The target was Cmr5, a CRISPR type III-B/RAMP module-associated protein from Aquificae.

Target sequence: MNSQKLDNIEALTSKIAFEIVSKIQESKDKTKLKNLIDKSLGILSNNGIYAYYVFIISQKEEAIQIFLDELEEIFNIAKPNDKEYSHQNREEYFQLLSENLHKLLFIKQLLEKTLIYARYHAKALGD

Starting nanobody sequence: DVQLVESGGGLVQPGGSLRLSCAASGFTVSSYITGWFRQAPGKEREFIGAIEPGGGTKFYAISEKGRFTISRDNSKNTLYLQMNSLRPEDTAVYYCAKISYDDGGGDDDKDYWGQGTLVTVSS

A model of the two together, with the target as the first chain:
């Protein structure tokens, strides 16, 4: 991977982490949503992307928007079978991603990095 | 009692370097996430970098990549922040912290912060 592509990916993960924390700070449920950063990262790291998706889709709409839809640009870096992520096809996207080990692991790493940065940015703002 | 004490702040010229220390007591620095944060006047506190327990995996805020380095000396129970190529916008109070990420609300799971050390970067 050349250094310009890597720099673009790091800039993207940083941007999305700030957007996630910004949306959380604007919510009336900010404490719960901050805690969800850690819970979802733990599930992602221990059980993988599909478990992360299932966990988030079981949450209220605000959490689904923050922890899935805000990540659309990351998901669309790797399009399994050329299938884009959208709000209308979440289940199909993640089923196809789970069948492509290389893309699955790549997206998992990017998502982990994004959530780790979101954790630390949220910690800086205090509880 | 968990305590973190930052030191090494002061006045430095732009382009200069400074090393901050964080003496920890009440916990073992290699067993917890520890990190550095800063707060410039009139701004919210921001993340600089963290070092994880065990093998010491490090995470840095993207804006500080390449200029700042976190390290720890486990024998002295001390965390360090090496800052190079300092700029006036790096002027801030710098804090070290013991970071928790448990979803429970117990006292053992809360974050602990030092009192801070002032770094002023000015001609």
């Amino acid at each position: 991977m050349n250094s310009q592509k890597l720099d673009n990916i790091e800039a993207l993960t940083s941007k999305i982490a700030f957007e996630i924390v910004s949306k959380i700070q604007e919510s009336k449920d900010k404490t719960k949503l901050k805690n969800l950063i850690d819970k979802s990262l733990g599930i992602l790291s221990n059980n993988g992307i599909y478990a992360y998706y299932v966990f988030i889709i079981s949450q209220k709409e605000e959490a689904i928007q923050i922890f899935l839809d805000e990540l659309e640009e990351i998901f669309n870096i790797a399009k399994p079978n050329d299938k884009e992520y959208s709000h209308q096809n979440r289940e199909e996207y993640f089923q196809l991603l789970s069948e492509n080990l290389h893309k699955l692991l790549f997206i998992k790493q990017l998502l982990e990095k994004t959530l780790i940065y979101a954790r630390y940015h949220a910690k800086a703002l205090g509880d | 009692d968990v305590q973190l004490v930052e030191s090494g702040g002061g006045l430095v010229q732009p382009g200069g370097s400074l090393r901050l220390s964080c003496a920890a007591s009440g916990f073992t620095v290699s067993s917890y996430i520890t990190g550095w944060f800063r707060q410039a006047p009139g701004k919210e506190r921001e993340f600089i970098g963290a070092i994880e327990p065990g093998g010491g995996t490090k995470f840095y805020a993207i804006s500080e990549k390449g200029r700042f380095t976190i390290s720890r000396d486990n024998s002295k129970n001390t965390l360090y922040l090496q800052m190079n190529s300092l700029r006036p916008e790096d002027t801030a109070v710098y804090y070290c912290a013991k970071i928790s990420y448990d979803d429970g609300g117990g006292d053992d799971d809360k974050d602990y912060w030092g009192q801070g050390t002032l770094v002023t970067v000015s001609s």

Nothing here rests on a binding measurement, as every structure and outcome was predicted.

The first candidate made two mutations in the nanobody's CDR3 loop, Ser100Asn and Tyr101Phe (numbered sequentially along the chain). Ser100 had a backbone hydrogen bond to the target's Lys123, and Tyr101 lay against the target's Asp38 and Arg119. By the model, this candidate was more likely to bind, so both mutations were kept. The new residues preserved those contacts, while the binder's Phe59 picked up target Lys113 and its Ile62 left target Ser14. A less polar ring at 101 may have helped, but neither mutation was tested alone.

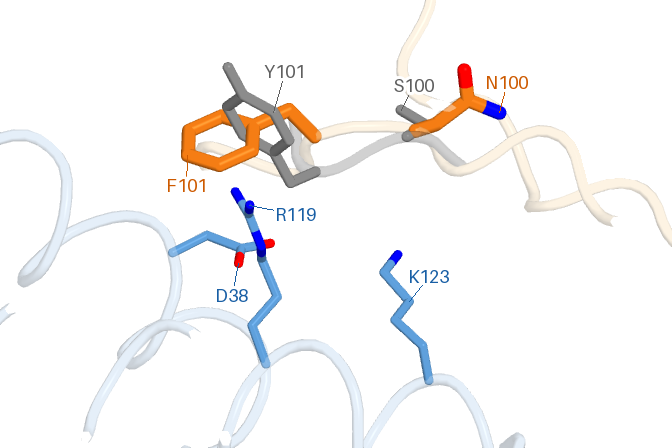
Ser100Asn and Tyr101Phe, with old side chains in gray, new ones in orange, and target Asp38, Arg119 and Lys123 in blue. Each close-up shows one of several predicted models, with close polar atoms joined by dashes; some don't hold up in repeat predictions, and the text doesn't count them.

Next came Ile33Trp in CDR1 with Phe59Tyr in CDR2. Ile33 rested on the target's Tyr120, and Phe59 spanned target Lys113, Ile116, Tyr117 and Tyr120. The pair was far inferior by the score to the best design so far. The model could not place this nanobody with confidence. The bulky tryptophan or the added hydroxyl might have crowded the area around Tyr120.

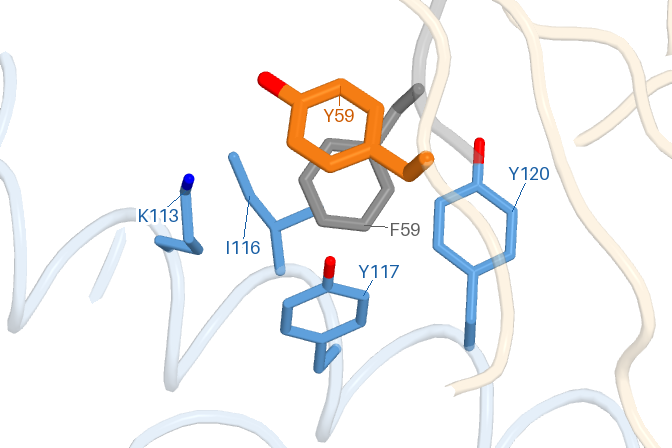
Phe59Tyr beside target Lys113, Ile116, Tyr117 and Tyr120.

Ile99Ser shortened a CDR3 side chain that leaned on the target's Lys123. Binding became much less likely, by the model, and no reliable pose emerged. Lysine has a long hydrocarbon stem beneath its charged tip, and a small, polar serine probably could not cover it as isoleucine had.

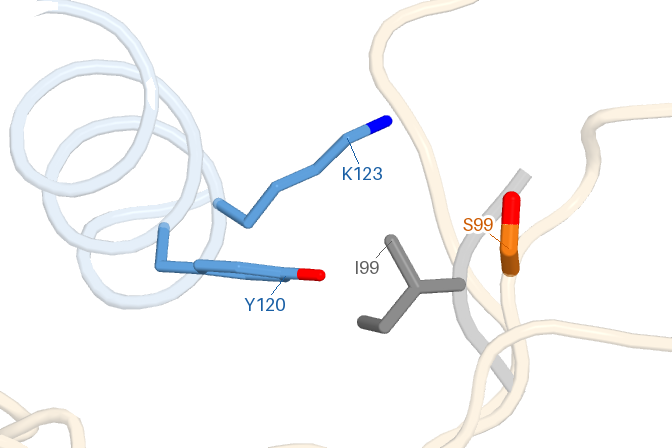
Ile99Ser laid onto the earlier design's pose, with target Tyr120 and Lys123.

Ile99Gln put a longer polar residue at the same contact with target Lys123. By the score, it was far inferior to the best design so far, and its placement on the target was uncertain. Glutamine has the reach that serine lacks, which suggested that isoleucine's greasy surface or branched shape mattered more than length.

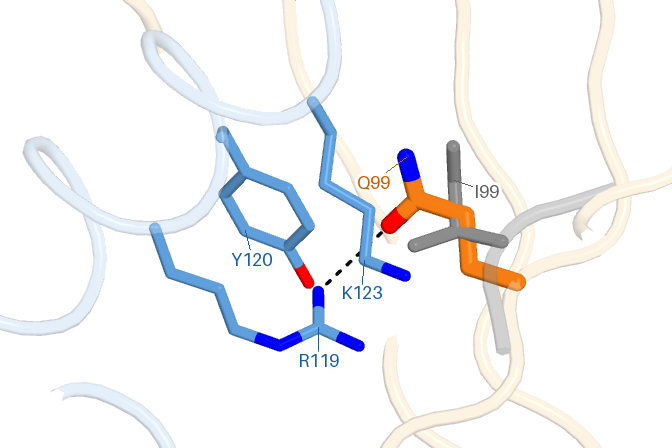
Ile99Gln with target Arg119, Tyr120 and Lys123.

Asp111Glu added one carbon to a CDR3 residue that both touched the target's Lys123 and formed a salt bridge with it. The model judged this candidate less likely to bind. The nanobody adopted a different pose, in which Glu111 had no stable contact with the target. Since the charge was unchanged, the salt bridge seemed to depend on aspartate's shorter reach.

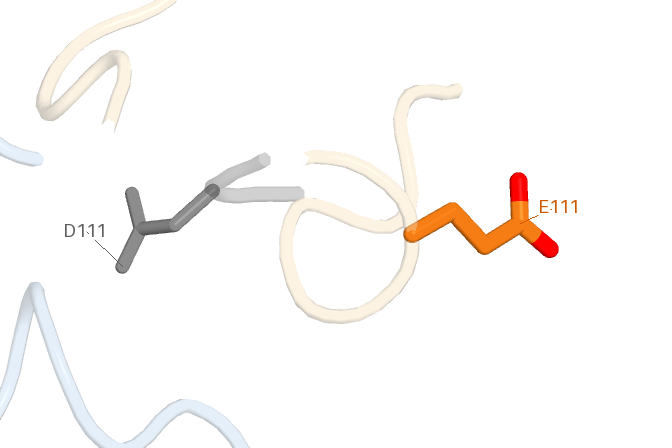
Asp111Glu, with the old binder laid onto the new pose and no target residue near enough to draw.

Another candidate combined Ile99Tyr with Asp102His. Ile99 sat against target Lys123, and Asp102, also in CDR3, made a backbone hydrogen bond to target Asp38. The result was far inferior by the score, with no dependable pose to inspect. Tyrosine may have been too large, or histidine may have reshaped the loop, and the two effects could not be separated.

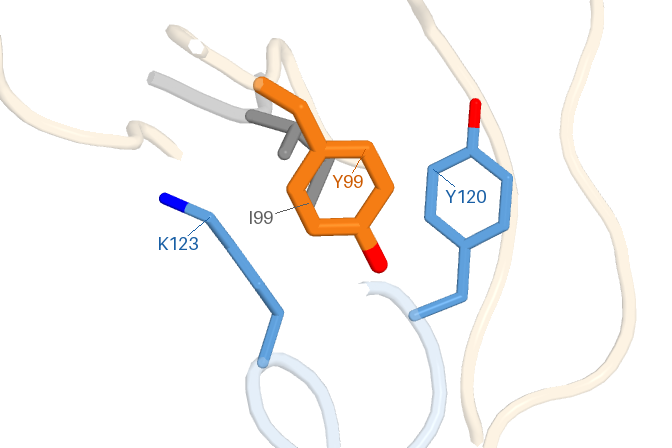
Ile99Tyr next to target Tyr120 and Lys123.

Lys58Leu changed a CDR2 residue that had no consistent contact with the target. This nanobody was less likely to bind, by the model, than the best design so far. Leu58 reached the target's Tyr117 and Tyr120, but its neighbor Phe59 lost target Lys113 and Tyr117. The new contacts apparently came at the expense of more useful ones.

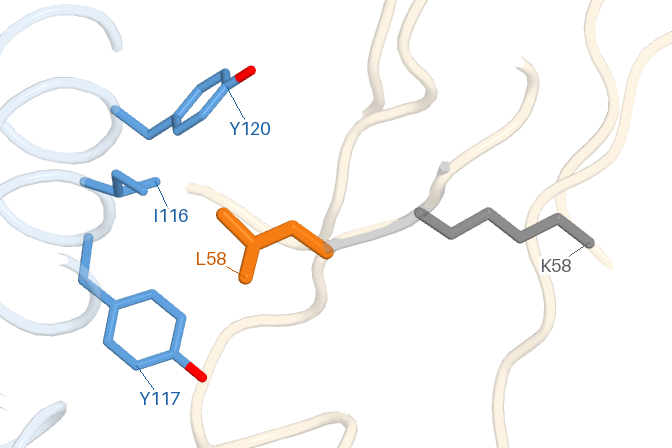
Lys58Leu with target Ile116, Tyr117 and Tyr120, the old binder laid onto the new pose.

Ala50Trp placed the largest side chain where a CDR2 methyl group met the target's Tyr120. It proved far inferior by the score. The model found no convincing arrangement for the complex, plausibly because tryptophan filled the space that Tyr120 needed.

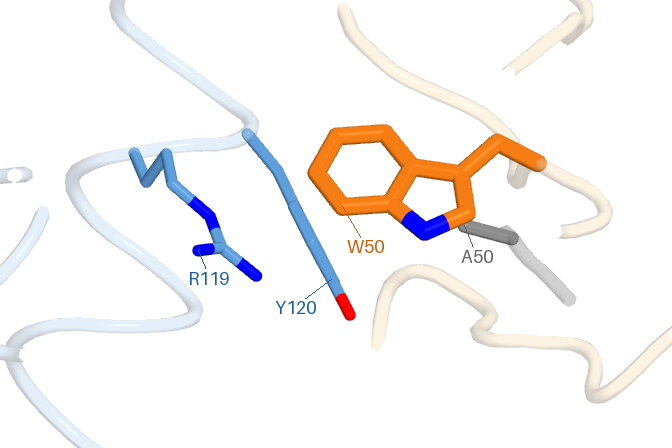
Ala50Trp near target Arg119 and Tyr120.

Ala50Phe tried a smaller aromatic ring at that same contact with target Tyr120. By the model, binding was much less likely than for the best design so far. The pose was again unresolved, suggesting that even one ring was more than the site could hold.

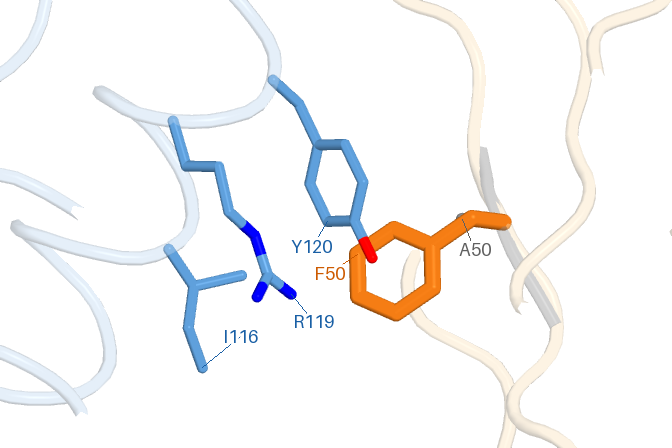
Ala50Phe laid onto the earlier design's pose, with target Ile116, Arg119 and Tyr120.

Ile99Glu swapped the isoleucine lying against target Lys123 for a negatively charged residue. The score marked this candidate as far inferior, and the model gave no trustworthy pose. Glutamate can pair with lysine in principle, but the binder's Asp111 already did so. As with serine and glutamine, the likely cost was the loss of a snug hydrophobic contact.

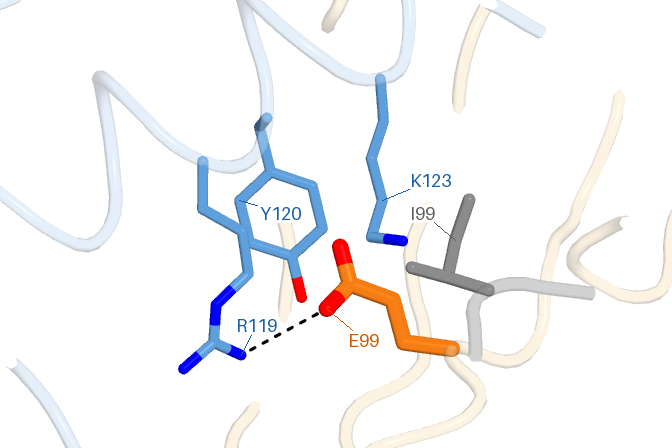
Ile99Glu with target Arg119, Tyr120 and Lys123.

Ala50Gly and Asp103Gly removed two side chains at once. Ala50 touched target Tyr120, whereas Asp103 in CDR3 had no lasting partner on the target. Together they left the nanobody less likely to bind, by the model. Gly50 only grazed Tyr120, and Gly103 remained unengaged. Elsewhere, the binder's Ile62 regained target Ser14 and its Phe59 lost target Lys113. Either the missing methyl group or extra loop flexibility could have been responsible.

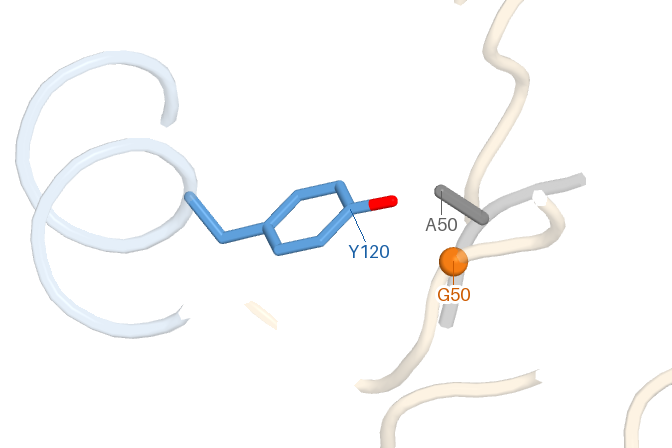
Ala50Gly beside target Tyr120.

Phe101Asp replaced the ring that rested on target Asp38 and Arg119 with a short acid. This candidate was inferior by the score. Asp101 lost Arg119 and scarcely reached Asp38, while the binder's Ile62 again gained target Ser14 and its Phe59 lost target Lys113. The loss of nonpolar surface, perhaps with repulsion from Asp38, probably outweighed any attraction to the arginine.

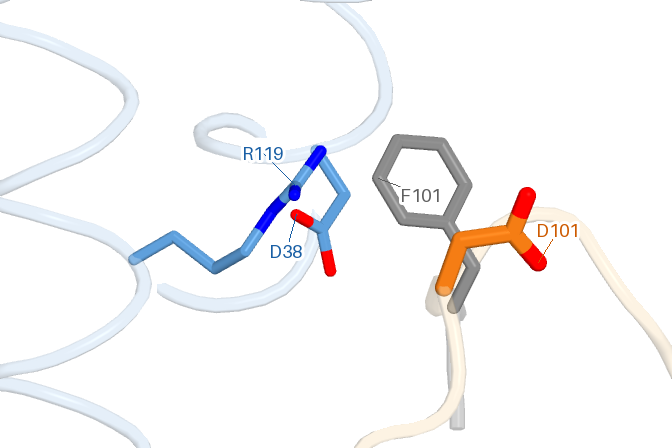
Phe101Asp with target Asp38 and Arg119.

Ile33Thr put a smaller, still branched side chain where Ile33 met the target's Tyr120. The model rated it more likely to bind, and it joined Ser100Asn and Tyr101Phe in the best design so far. Thr33 lay against Tyr120 just as isoleucine had, so the contacts did not explain the gain. A smaller, more polar neighbor may simply have suited the tyrosine.

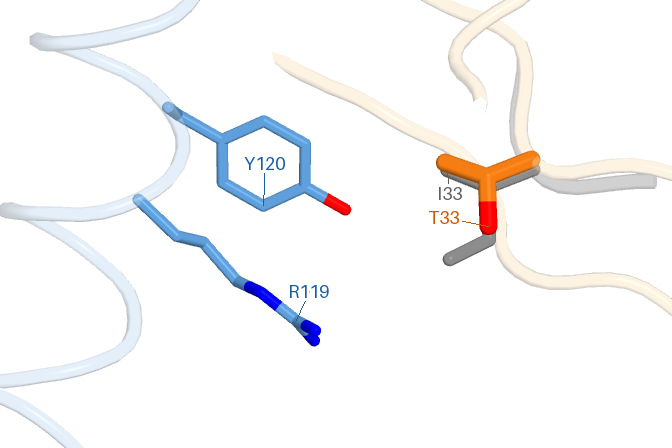
Ile33Thr near target Arg119 and Tyr120.

On this new background, Phe101Gln exchanged the ring for a neutral amide. Phe101 by then contacted target Asp38, Arg119, Tyr120 and Lys123. The candidate came out far inferior by the score. Gln101 kept Arg119 and hydrogen-bonded to Tyr120, which the binder's Ile99 now also touched. However, the target's Glu10 lost both its contact with binder Ile62 and its salt bridge with binder Lys65. The new hydrogen bond apparently could not repay those losses and the missing hydrophobic surface.

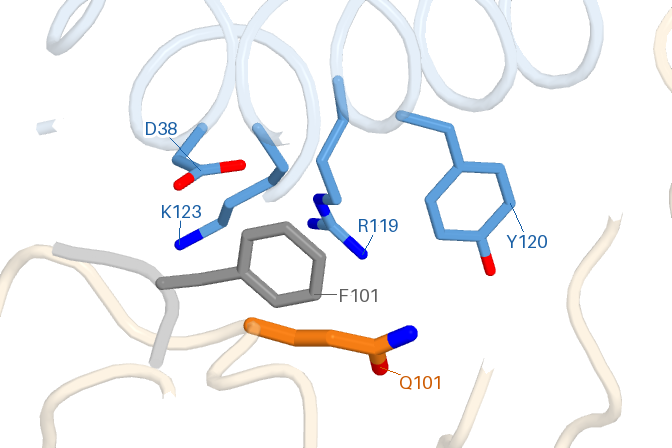
Phe101Gln among target Asp38, Arg119, Tyr120 and Lys123.

Phe101Ile replaced the same ring, with the same target contacts, by a branched aliphatic side chain. This candidate was superior by the score, and the mutation was kept. Ile101 touched only target Arg119, while the binder's Ile99 gained target Tyr120 and the contacts with target Glu10 survived. Set beside aspartate and glutamine, this suggested that position 101 needed nonpolar character more than an aromatic ring or a wide reach.

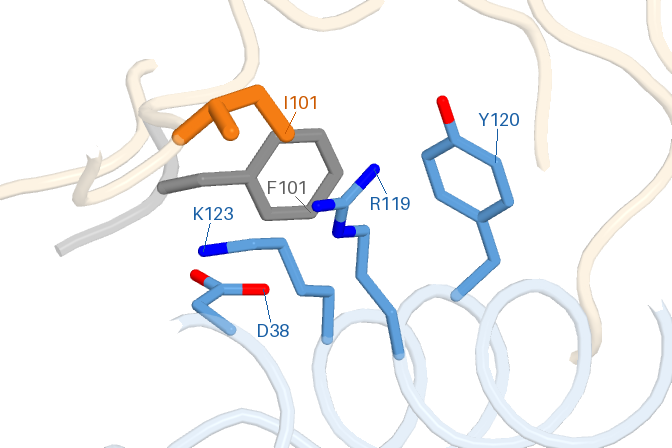
Phe101Ile among target Asp38, Arg119, Tyr120 and Lys123.

The best design overall thus carried Ile33Thr, Ser100Asn and Tyr101Ile. By the model, it was far more likely to bind than the starting nanobody, although its interface was predicted with only moderate confidence.

Final sequence: DVQLVESGGGLVQPGGSLRLSCAASGFTVSSYTTGWFRQAPGKEREFIGAIEPGGGTKFYAISEKGRFTISRDNSKNTLYLQMNSLRPEDTAVYYCAKINIDDGGGDDDKDYWGQGTLVTVSS

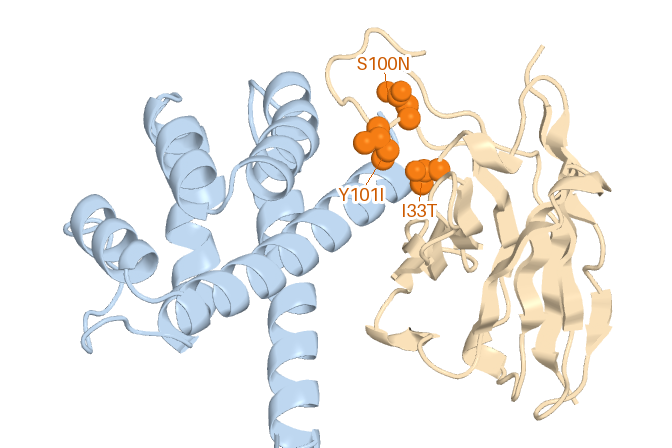
The whole final complex, with the target in pale blue, the binder in pale orange, and side chains that differ from the start as orange spheres.

The predictions favored a binder fitted closely around the target's helical Tyr120 and Lys123. Tyr120 was surrounded by binder Thr33, Phe47, Ala50, Phe59 and Ile99, with threonine preferred to isoleucine at 33 and alanine preferred to aromatic rings at 50. Lys123 was best served by a hydrophobic isoleucine at binder position 99 and a short aspartate at 111, supported by Phe37, Trp113 and a backbone hydrogen bond from Asn100. Against target Arg119, the model preferred a nonpolar residue at 101, with isoleucine the best of those tried. Around this core, the favored design paired binder Glu44 and Arg45 with target Leu125 and Ala124, binder Ile62 and Lys65 with target Glu10, and the backbone of binder Asp102 with target Asp38.

The predictions argued against bulk at binder position 50, the polar or charged replacements tried at 99 and 101, a longer acid at 111, and a leucine at 58 that appeared to compete with Phe59. On this surface, they favored compact side chains that preserved the existing packing.